Changing a minibinder against a bacterial DUF721 domain-containing protein

Target sequence: MADQPDGRWGEAARPRRHRRDLDHVERKPQALDSVLGGLFDRHTRKRLEDALLLKRWPELVGDDIARNTEALRIEGGVLLLRVSHPVWRSELAGLKAELIDKLNTAAGREAVRDIHFR

Starting binder: SEEEEEKFEELVKDVNPLIKLIRDGLKKGEPIKEIAKKAKKDVKRIKKKHDLNDEDLLEVIRIVIAMAFRNAGGGDIDEDEIRELFDLLR

Predicted starting complex, target first:
Amino acid sequence: MADQPDGRWGEAARPRRHRRDLDHVERKPQALDSVLGGLFDRHTRKRLEDALLLKRWPELVGDDIARNTEALRIEGGVLLLRVSHPVWRSELAGLKAELIDKLNTAAGREAVRDIHFR
Amino acid sequence: SEEEEEKFEELVKDVNPLIKLIRDGLKKGEPIKEIAKKAKKDVKRIKKKHDLNDEDLLEVIRIVIAMAFRNAGGGDIDEDEIRELFDLLR
Repeated sequence: MADQPDGRWGEAARPRRHRRDLDHVERKPQALDSVLGGLFDRHTRKRLEDALLLKRWPELVGDDIARNTEALRIEGGVLLLRVSHPVWRSELAGLKAELIDKLNTAAGREAVRDIHFR
Repeated sequence: SEEEEEKFEELVKDVNPLIKLIRDGLKKGEPIKEIAKKAKKDVKRIKKKHDLNDEDLLEVIRIVIAMAFRNAGGGDIDEDEIRELFDLLR
């Protein structure tokens, strides 16, 4: 949501009135975007957003979980989560829905639909 | 490729502290102009280090601002502050 300048960011509280200019820039998938966006395309933008979301993992889950886990990456809506001890794997499997909700609330979008433990 | 993956991870490492800097300023209630002064140094460094063209830089700035405001506690989002900060960083 916040990384979609189609006018949705900032809409949580108010109707939009002047967001059309941003939409123009975002809605041109022409050859110009290809030439100018050498490092960035829409897939790279999503990858960056996901990676930055996972940098917040310790803040979102707290010290106990963070010390025993590592959020590796999100692939196809699936968070790959390394877990250091089998006891924590069992505990976190029971918290999967809550963890997904925390991540998606923090992201402001459906960034994660499932968690796979490693 | 591995080279592309390494460049991506370096970009993530450089962008994350910028988000934290802006978020922390927002949480403290710092004026947007003061937040922008501190953040602008990092924006320029990131642009140069990662050889970002103007369009890619704008995309990075948009992501940074959106995440910083969201991370700052999720109160009422002030669109004027978002626009001012974007204009100052671009």

Every structure and outcome here reflects how a prediction model sees the interface, and none is a laboratory measurement.

1. Q: What do E5K in helix 1 and A66M in helix 3 do to the starting binder, the first baseline?
A: Computed binding drops sharply. In the baseline, binder Glu5 forms a salt bridge with target Arg47, and binder Ala66 rests against target Trp9. The variant cannot be placed reliably. Charge repulsion or crowding could be responsible, but the changes are not tested separately.

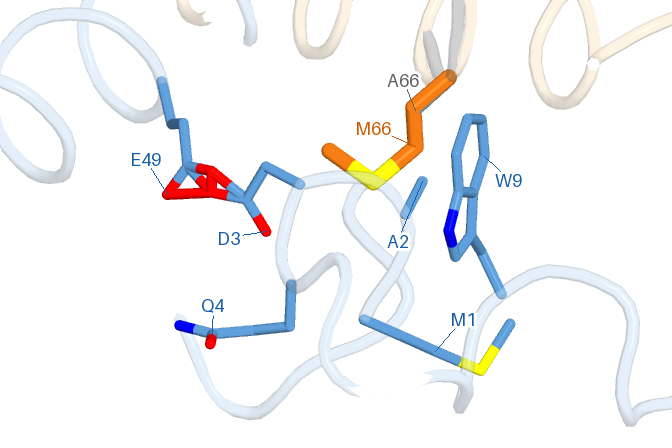
A66M overlaid on the baseline pose, with the old side chain gray, the new one orange, and target residues, including Trp9 and Glu49, blue. These views use one predicted model apiece and draw its polar contacts as dashes; the text counts only contacts that most of the models share.

2. Q: How does D56L in helix 3 fare?
A: It is far inferior by the score. Binder Asp56 lies against target Leu39 and Phe40 and hydrogen-bonds to their backbone. A leucine side chain cannot form such bonds, and this one keeps no stable contact. The binder shifts and also loses target Trp9.

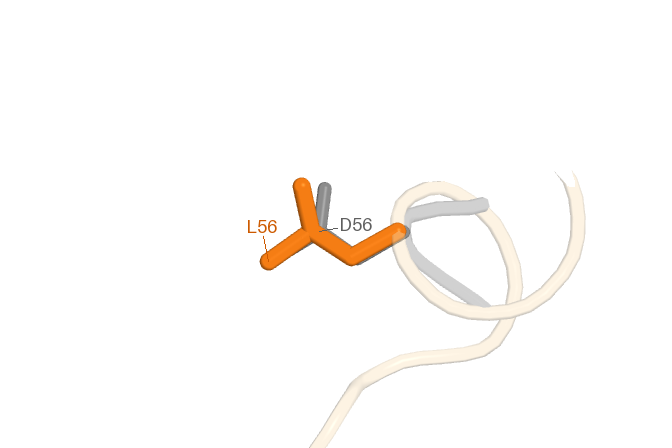
D56L, with the old binder overlaid on the new pose and no target residue near enough to show.

3. Q: What follows from R70I in helix 3?
A: The variant is a much poorer predicted binder. Binder Arg70 meets target Ala107 and Gly108 at the end of a helix, whereas the isoleucine version finds no dependable pose. A short, branched side chain may suit that spot poorly.

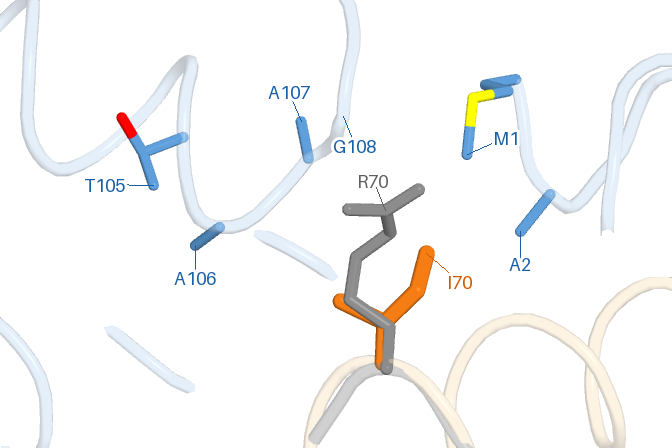
R70I overlaid on the baseline pose, near target Ala106, Ala107 and Gly108.

4. Q: What if D56L is paired with M67F, also in helix 3?
A: The modelled interface deteriorates badly, leaving the placement uncertain. The changes replace binder Asp56, with its backbone hydrogen bonds, and binder Met67, which touches target Leu52. D56L is already very damaging alone, so phenylalanine's effect is unknown.

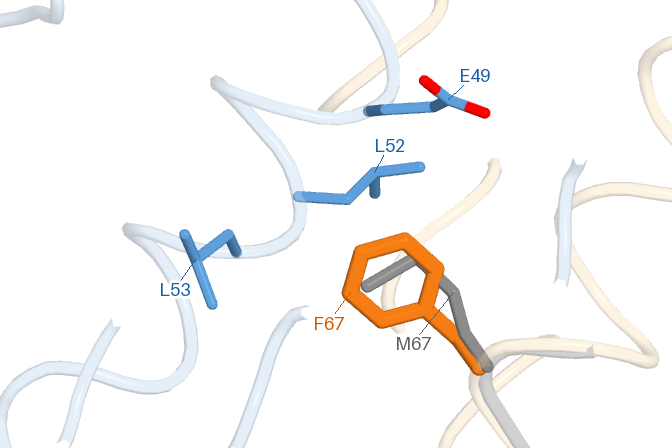
M67F overlaid on the baseline pose, beside target Glu49, Leu52 and Leu53.

5. Q: How do E5D and N16V in helix 1 compare with the baseline?
A: The pair is predicted to be harmful. Binder Asp5 keeps the salt bridge to target Arg47, and binder Val16 touches target Lys55 as asparagine does. However, the pose moves: binder Asp56 loses its hydrogen bond to target Leu39, and binder Ala66 leaves target Trp9. These indirect losses do not settle the cause.

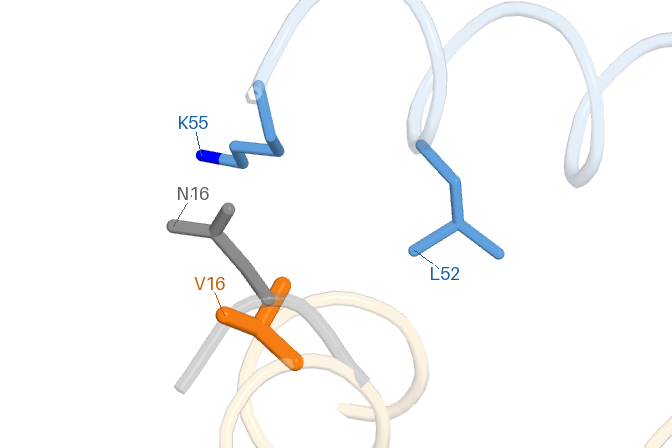
N16V beside target Leu52 and Lys55.

6. Q: What is the effect of I19Y in helix 1?
A: Computed binding falls steeply. Binder Ile19 makes a hydrophobic contact with target Leu52, and with tyrosine no trustworthy pose emerges. The larger, polar-tipped ring may not fit.

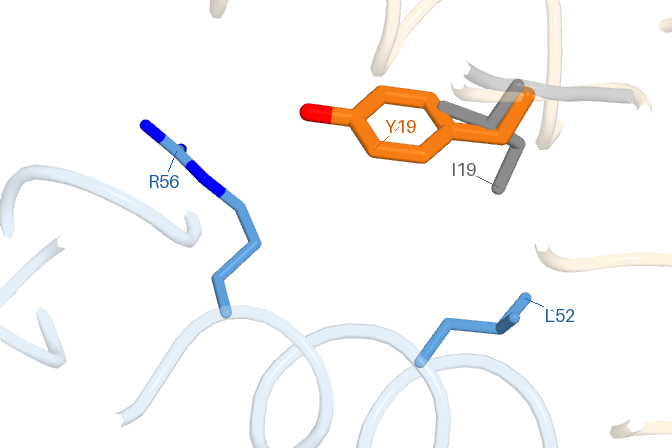
I19Y overlaid on the baseline pose, near target Leu52 and Arg56.

7. Q: What does E59P do in helix 3?
A: It is predicted to be harmless, but is not kept. Binder Glu59 touches target Phe40 and forms a salt bridge with target Arg45; proline simply rests against that arginine. As the pose shifts, binder Leu52 reaches target Phe40, perhaps compensating. The same indirect losses as in step 5 occur, so they need not be costly.

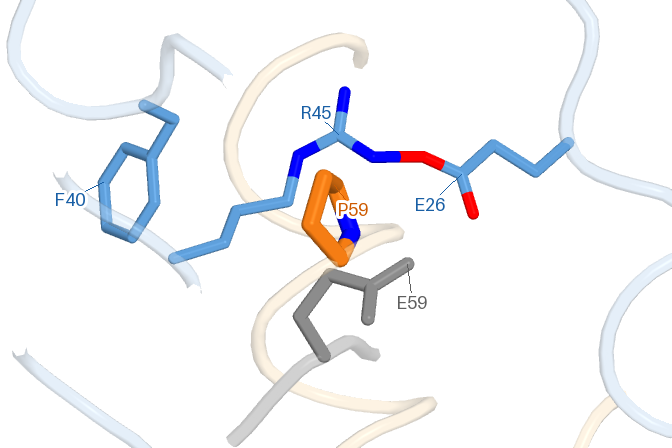
E59P with target Glu26, Phe40 and Arg45.

8. Q: How do M67L and R70L fare together in helix 3?
A: They are far inferior by the score. Binder Met67 touches target Leu52, and binder Arg70 touches target Ala107 and Gly108, but the variant has no reliable placement. Leucine's shorter reach could matter at either position.

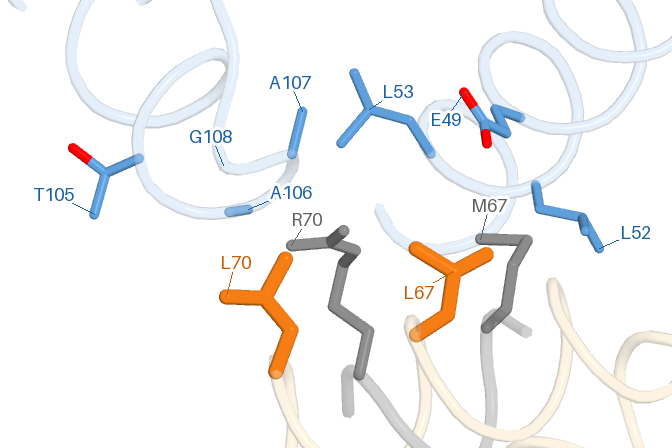
M67L and R70L, with target residues including Leu52, Ala107 and Gly108.

9. Q: What happens with N16F in helix 1?
A: The modelled interface improves, and this design becomes the baseline. Binder Asn16 touches only target Lys55, while phenylalanine reaches target Leu52, Lys55 and Arg56. The ring probably covers the leucine and the greasy stems of the basic side chains. The gain comes despite a shift that costs binder Asp56 its hydrogen bond to target Leu39.

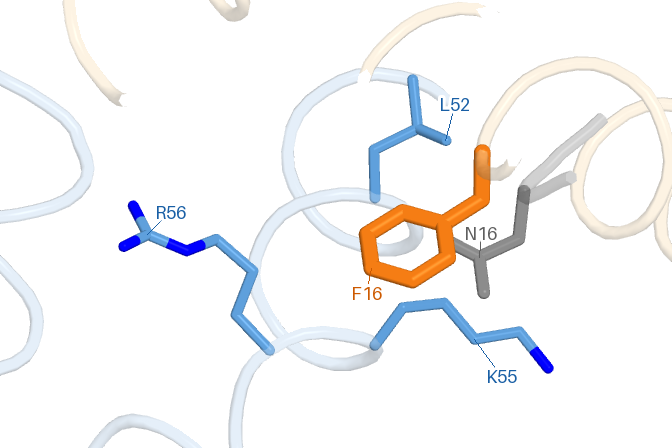
N16F beside target Leu52, Lys55 and Arg56.

10. Q: What comes of I32Y in helix 2 with N71W in helix 3?
A: The result is a better predicted binder, and both changes join N16F in the baseline. Binder Asn71 touches and hydrogen-bonds to target Arg56. In a shifted pose, tryptophan lies against target Leu52 and Arg56 and bonds to the backbone of target Ala106, offering both a broad ring and a hydrogen-bond donor. Binder position 32 has no stable target contact before or after, so N71W is the likelier cause, though it is never tested alone.

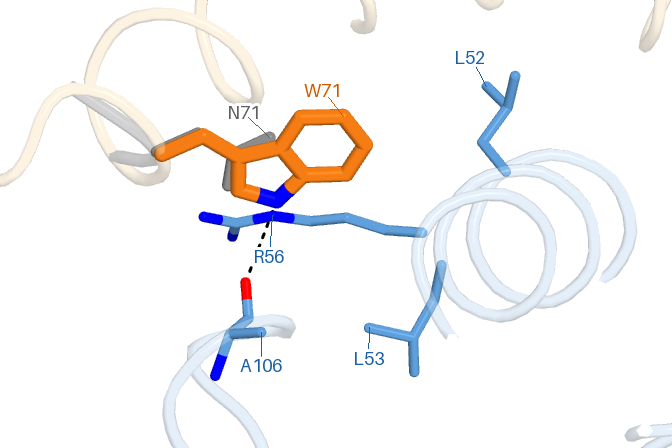
N71W near target Leu52, Arg56 and Ala106, with the old binder overlaid on the new pose.

11. Q: What do F16D in helix 1 and R70L in helix 3 do?
A: Computed binding goes down. Binder Asp16 keeps target Lys55 but loses the ring's contacts with target Leu52 and Arg56. Binder Leu70 still meets target Ala107 and Gly108, which makes the missing ring the likelier cause. The pose also moves: binder Ile63 leaves target Arg45, while binder Arg62 and Glu79 pick up target Trp9 and Arg8, respectively.

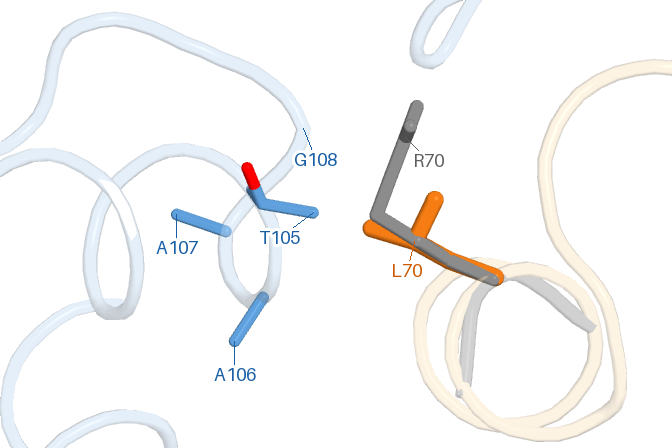
R70L near target Ala107 and Gly108, with the old binder overlaid on the new pose.

12. Q: How does D78V, in a binder loop, compare?
A: It is about level by the score and is not kept. The pose shifts, but neither side chain holds a target contact, which may explain the tolerance.

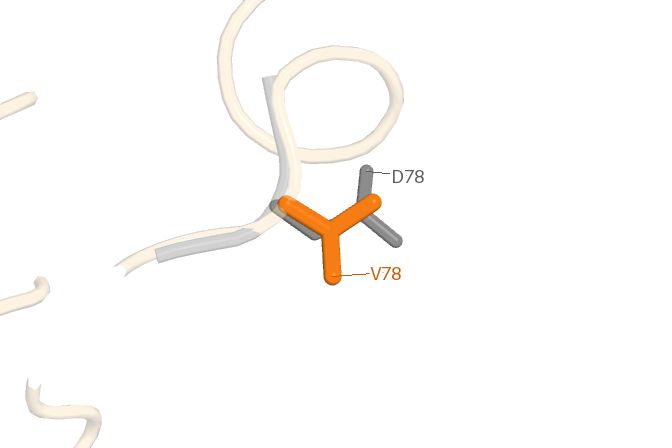
D78V, with the old binder overlaid on the new pose and no target residue in range.

13. Q: What about K41G in helix 2 with E79D in helix 4?
A: Computed binding hardly changes, and the baseline stays. Neither original residue has a lasting target contact. In the shifted pose, binder Gly41 still has none, and binder Asp79 only grazes target Pro5.

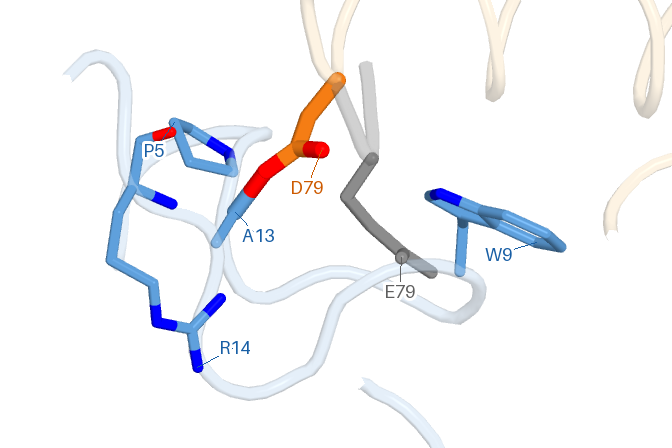
E79D near target Pro5 and Trp9, with the old binder overlaid on the new pose.

14. Q: What results from F16L in helix 1 with E59K in helix 3?
A: The pair is predicted to be very harmful, and no convincing pose emerges. The binder loses its ring over target Leu52, Lys55 and Arg56, and a positive charge replaces the salt-bridge partner of target Arg45. Step 7 suggests that bridge is dispensable, so repulsion, the lost ring, or both may be responsible.

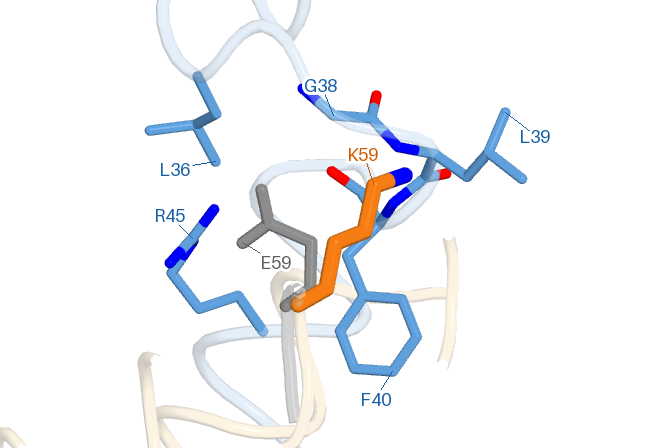
E59K overlaid on the baseline pose, near target Leu39, Phe40 and Arg45.

15. Q: What is the effect of E79G in helix 4?
A: It is predicted to be harmless and is not carried forward. Although the pose moves, neither glutamate nor glycine consistently touches the target.

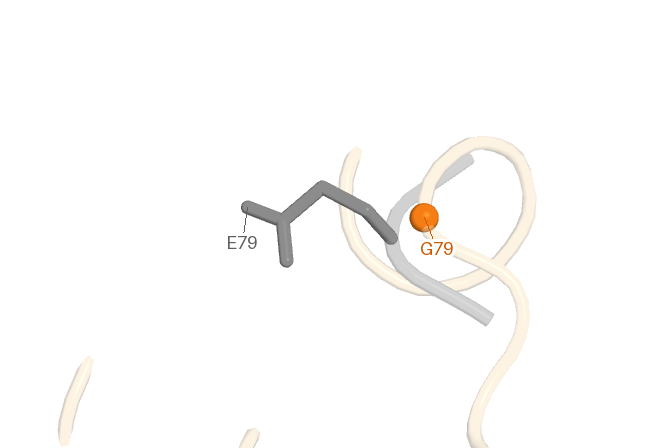
E79G, with the old binder overlaid on the new pose and no target residue close enough to draw.

16. Q: How does A72W in helix 3 fare?
A: The modelled interface is about as good as before, so the baseline stands. The pose shifts, but neither alanine nor tryptophan settles against the target. A large ring seems to add little without a surface to cover.

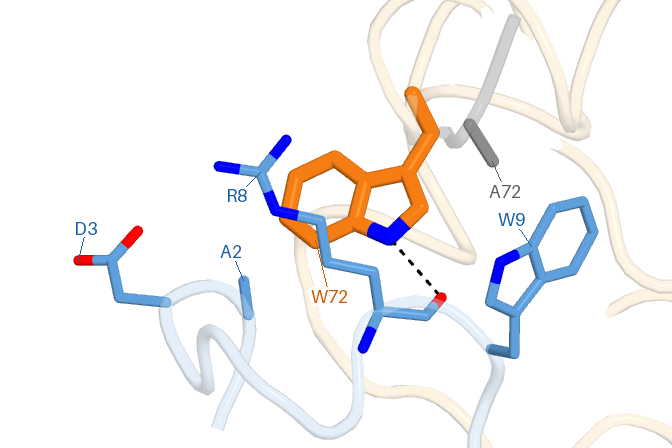
A72W with target Ala2, Asp3, Arg8 and Trp9.

17. Q: What does I63Q do in helix 3?
A: The variant is a comparable predicted binder and is not kept. Binder Ile63 touches target Phe40 and Arg45. Glutamine instead meets target Leu48 and Glu49 and hydrogen-bonds to the backbone of target Arg45 and Glu49. In the shifted pose, target Phe40 gains contacts with binder Leu11 and Leu52 and a backbone bond from binder Asp56, while binder Glu59 loses its salt bridge. Gains and losses may cancel.

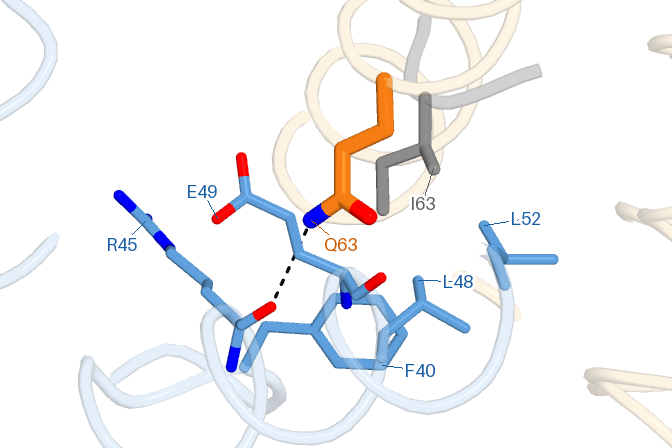
I63Q among target Phe40, Arg45, Leu48, Glu49 and Leu52.

The best design, from step 10, carries N16F, I32Y and N71W. It is far superior to the start by the score, and its interface is predicted with confidence.

Final binder: SEEEEEKFEELVKDVFPLIKLIRDGLKKGEPYKEIAKKAKKDVKRIKKKHDLNDEDLLEVIRIVIAMAFRWAGGGDIDEDEIRELFDLLR

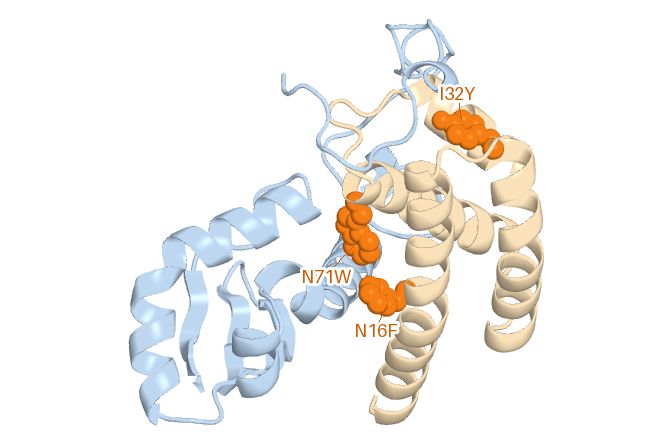
The final complex, with the target pale blue, the binder pale orange, and the N16F, I32Y and N71W side chains as orange spheres.

The predictions favor a binder whose helices 1 and 3 cover target Leu52 and the neighboring Lys55 and Arg56 with aromatic side chains. Binder Phe16 has the clearest support, and binder Trp71 probably helps. Around them, the best design keeps hydrophobic binder residues Phe8, Val12, Val15, Ile19 and Met67. At the target's Leu39 and Phe40 loop, the predictions favor binder Asp56 over leucine, despite those greasy neighbors. They also favor keeping binder Arg70 beside target Ala107 and Gly108.

The single changes to avoid are I19Y, D56L and R70I. Replacing binder Phe16, or putting lysine at binder positions 5 or 59 opposite target arginines, also looks unfavorable, though that evidence comes from paired changes. Binder position 59 tolerates proline and position 63 glutamine, while the changes tried at binder positions 41, 72, 78 and 79 make little predicted difference.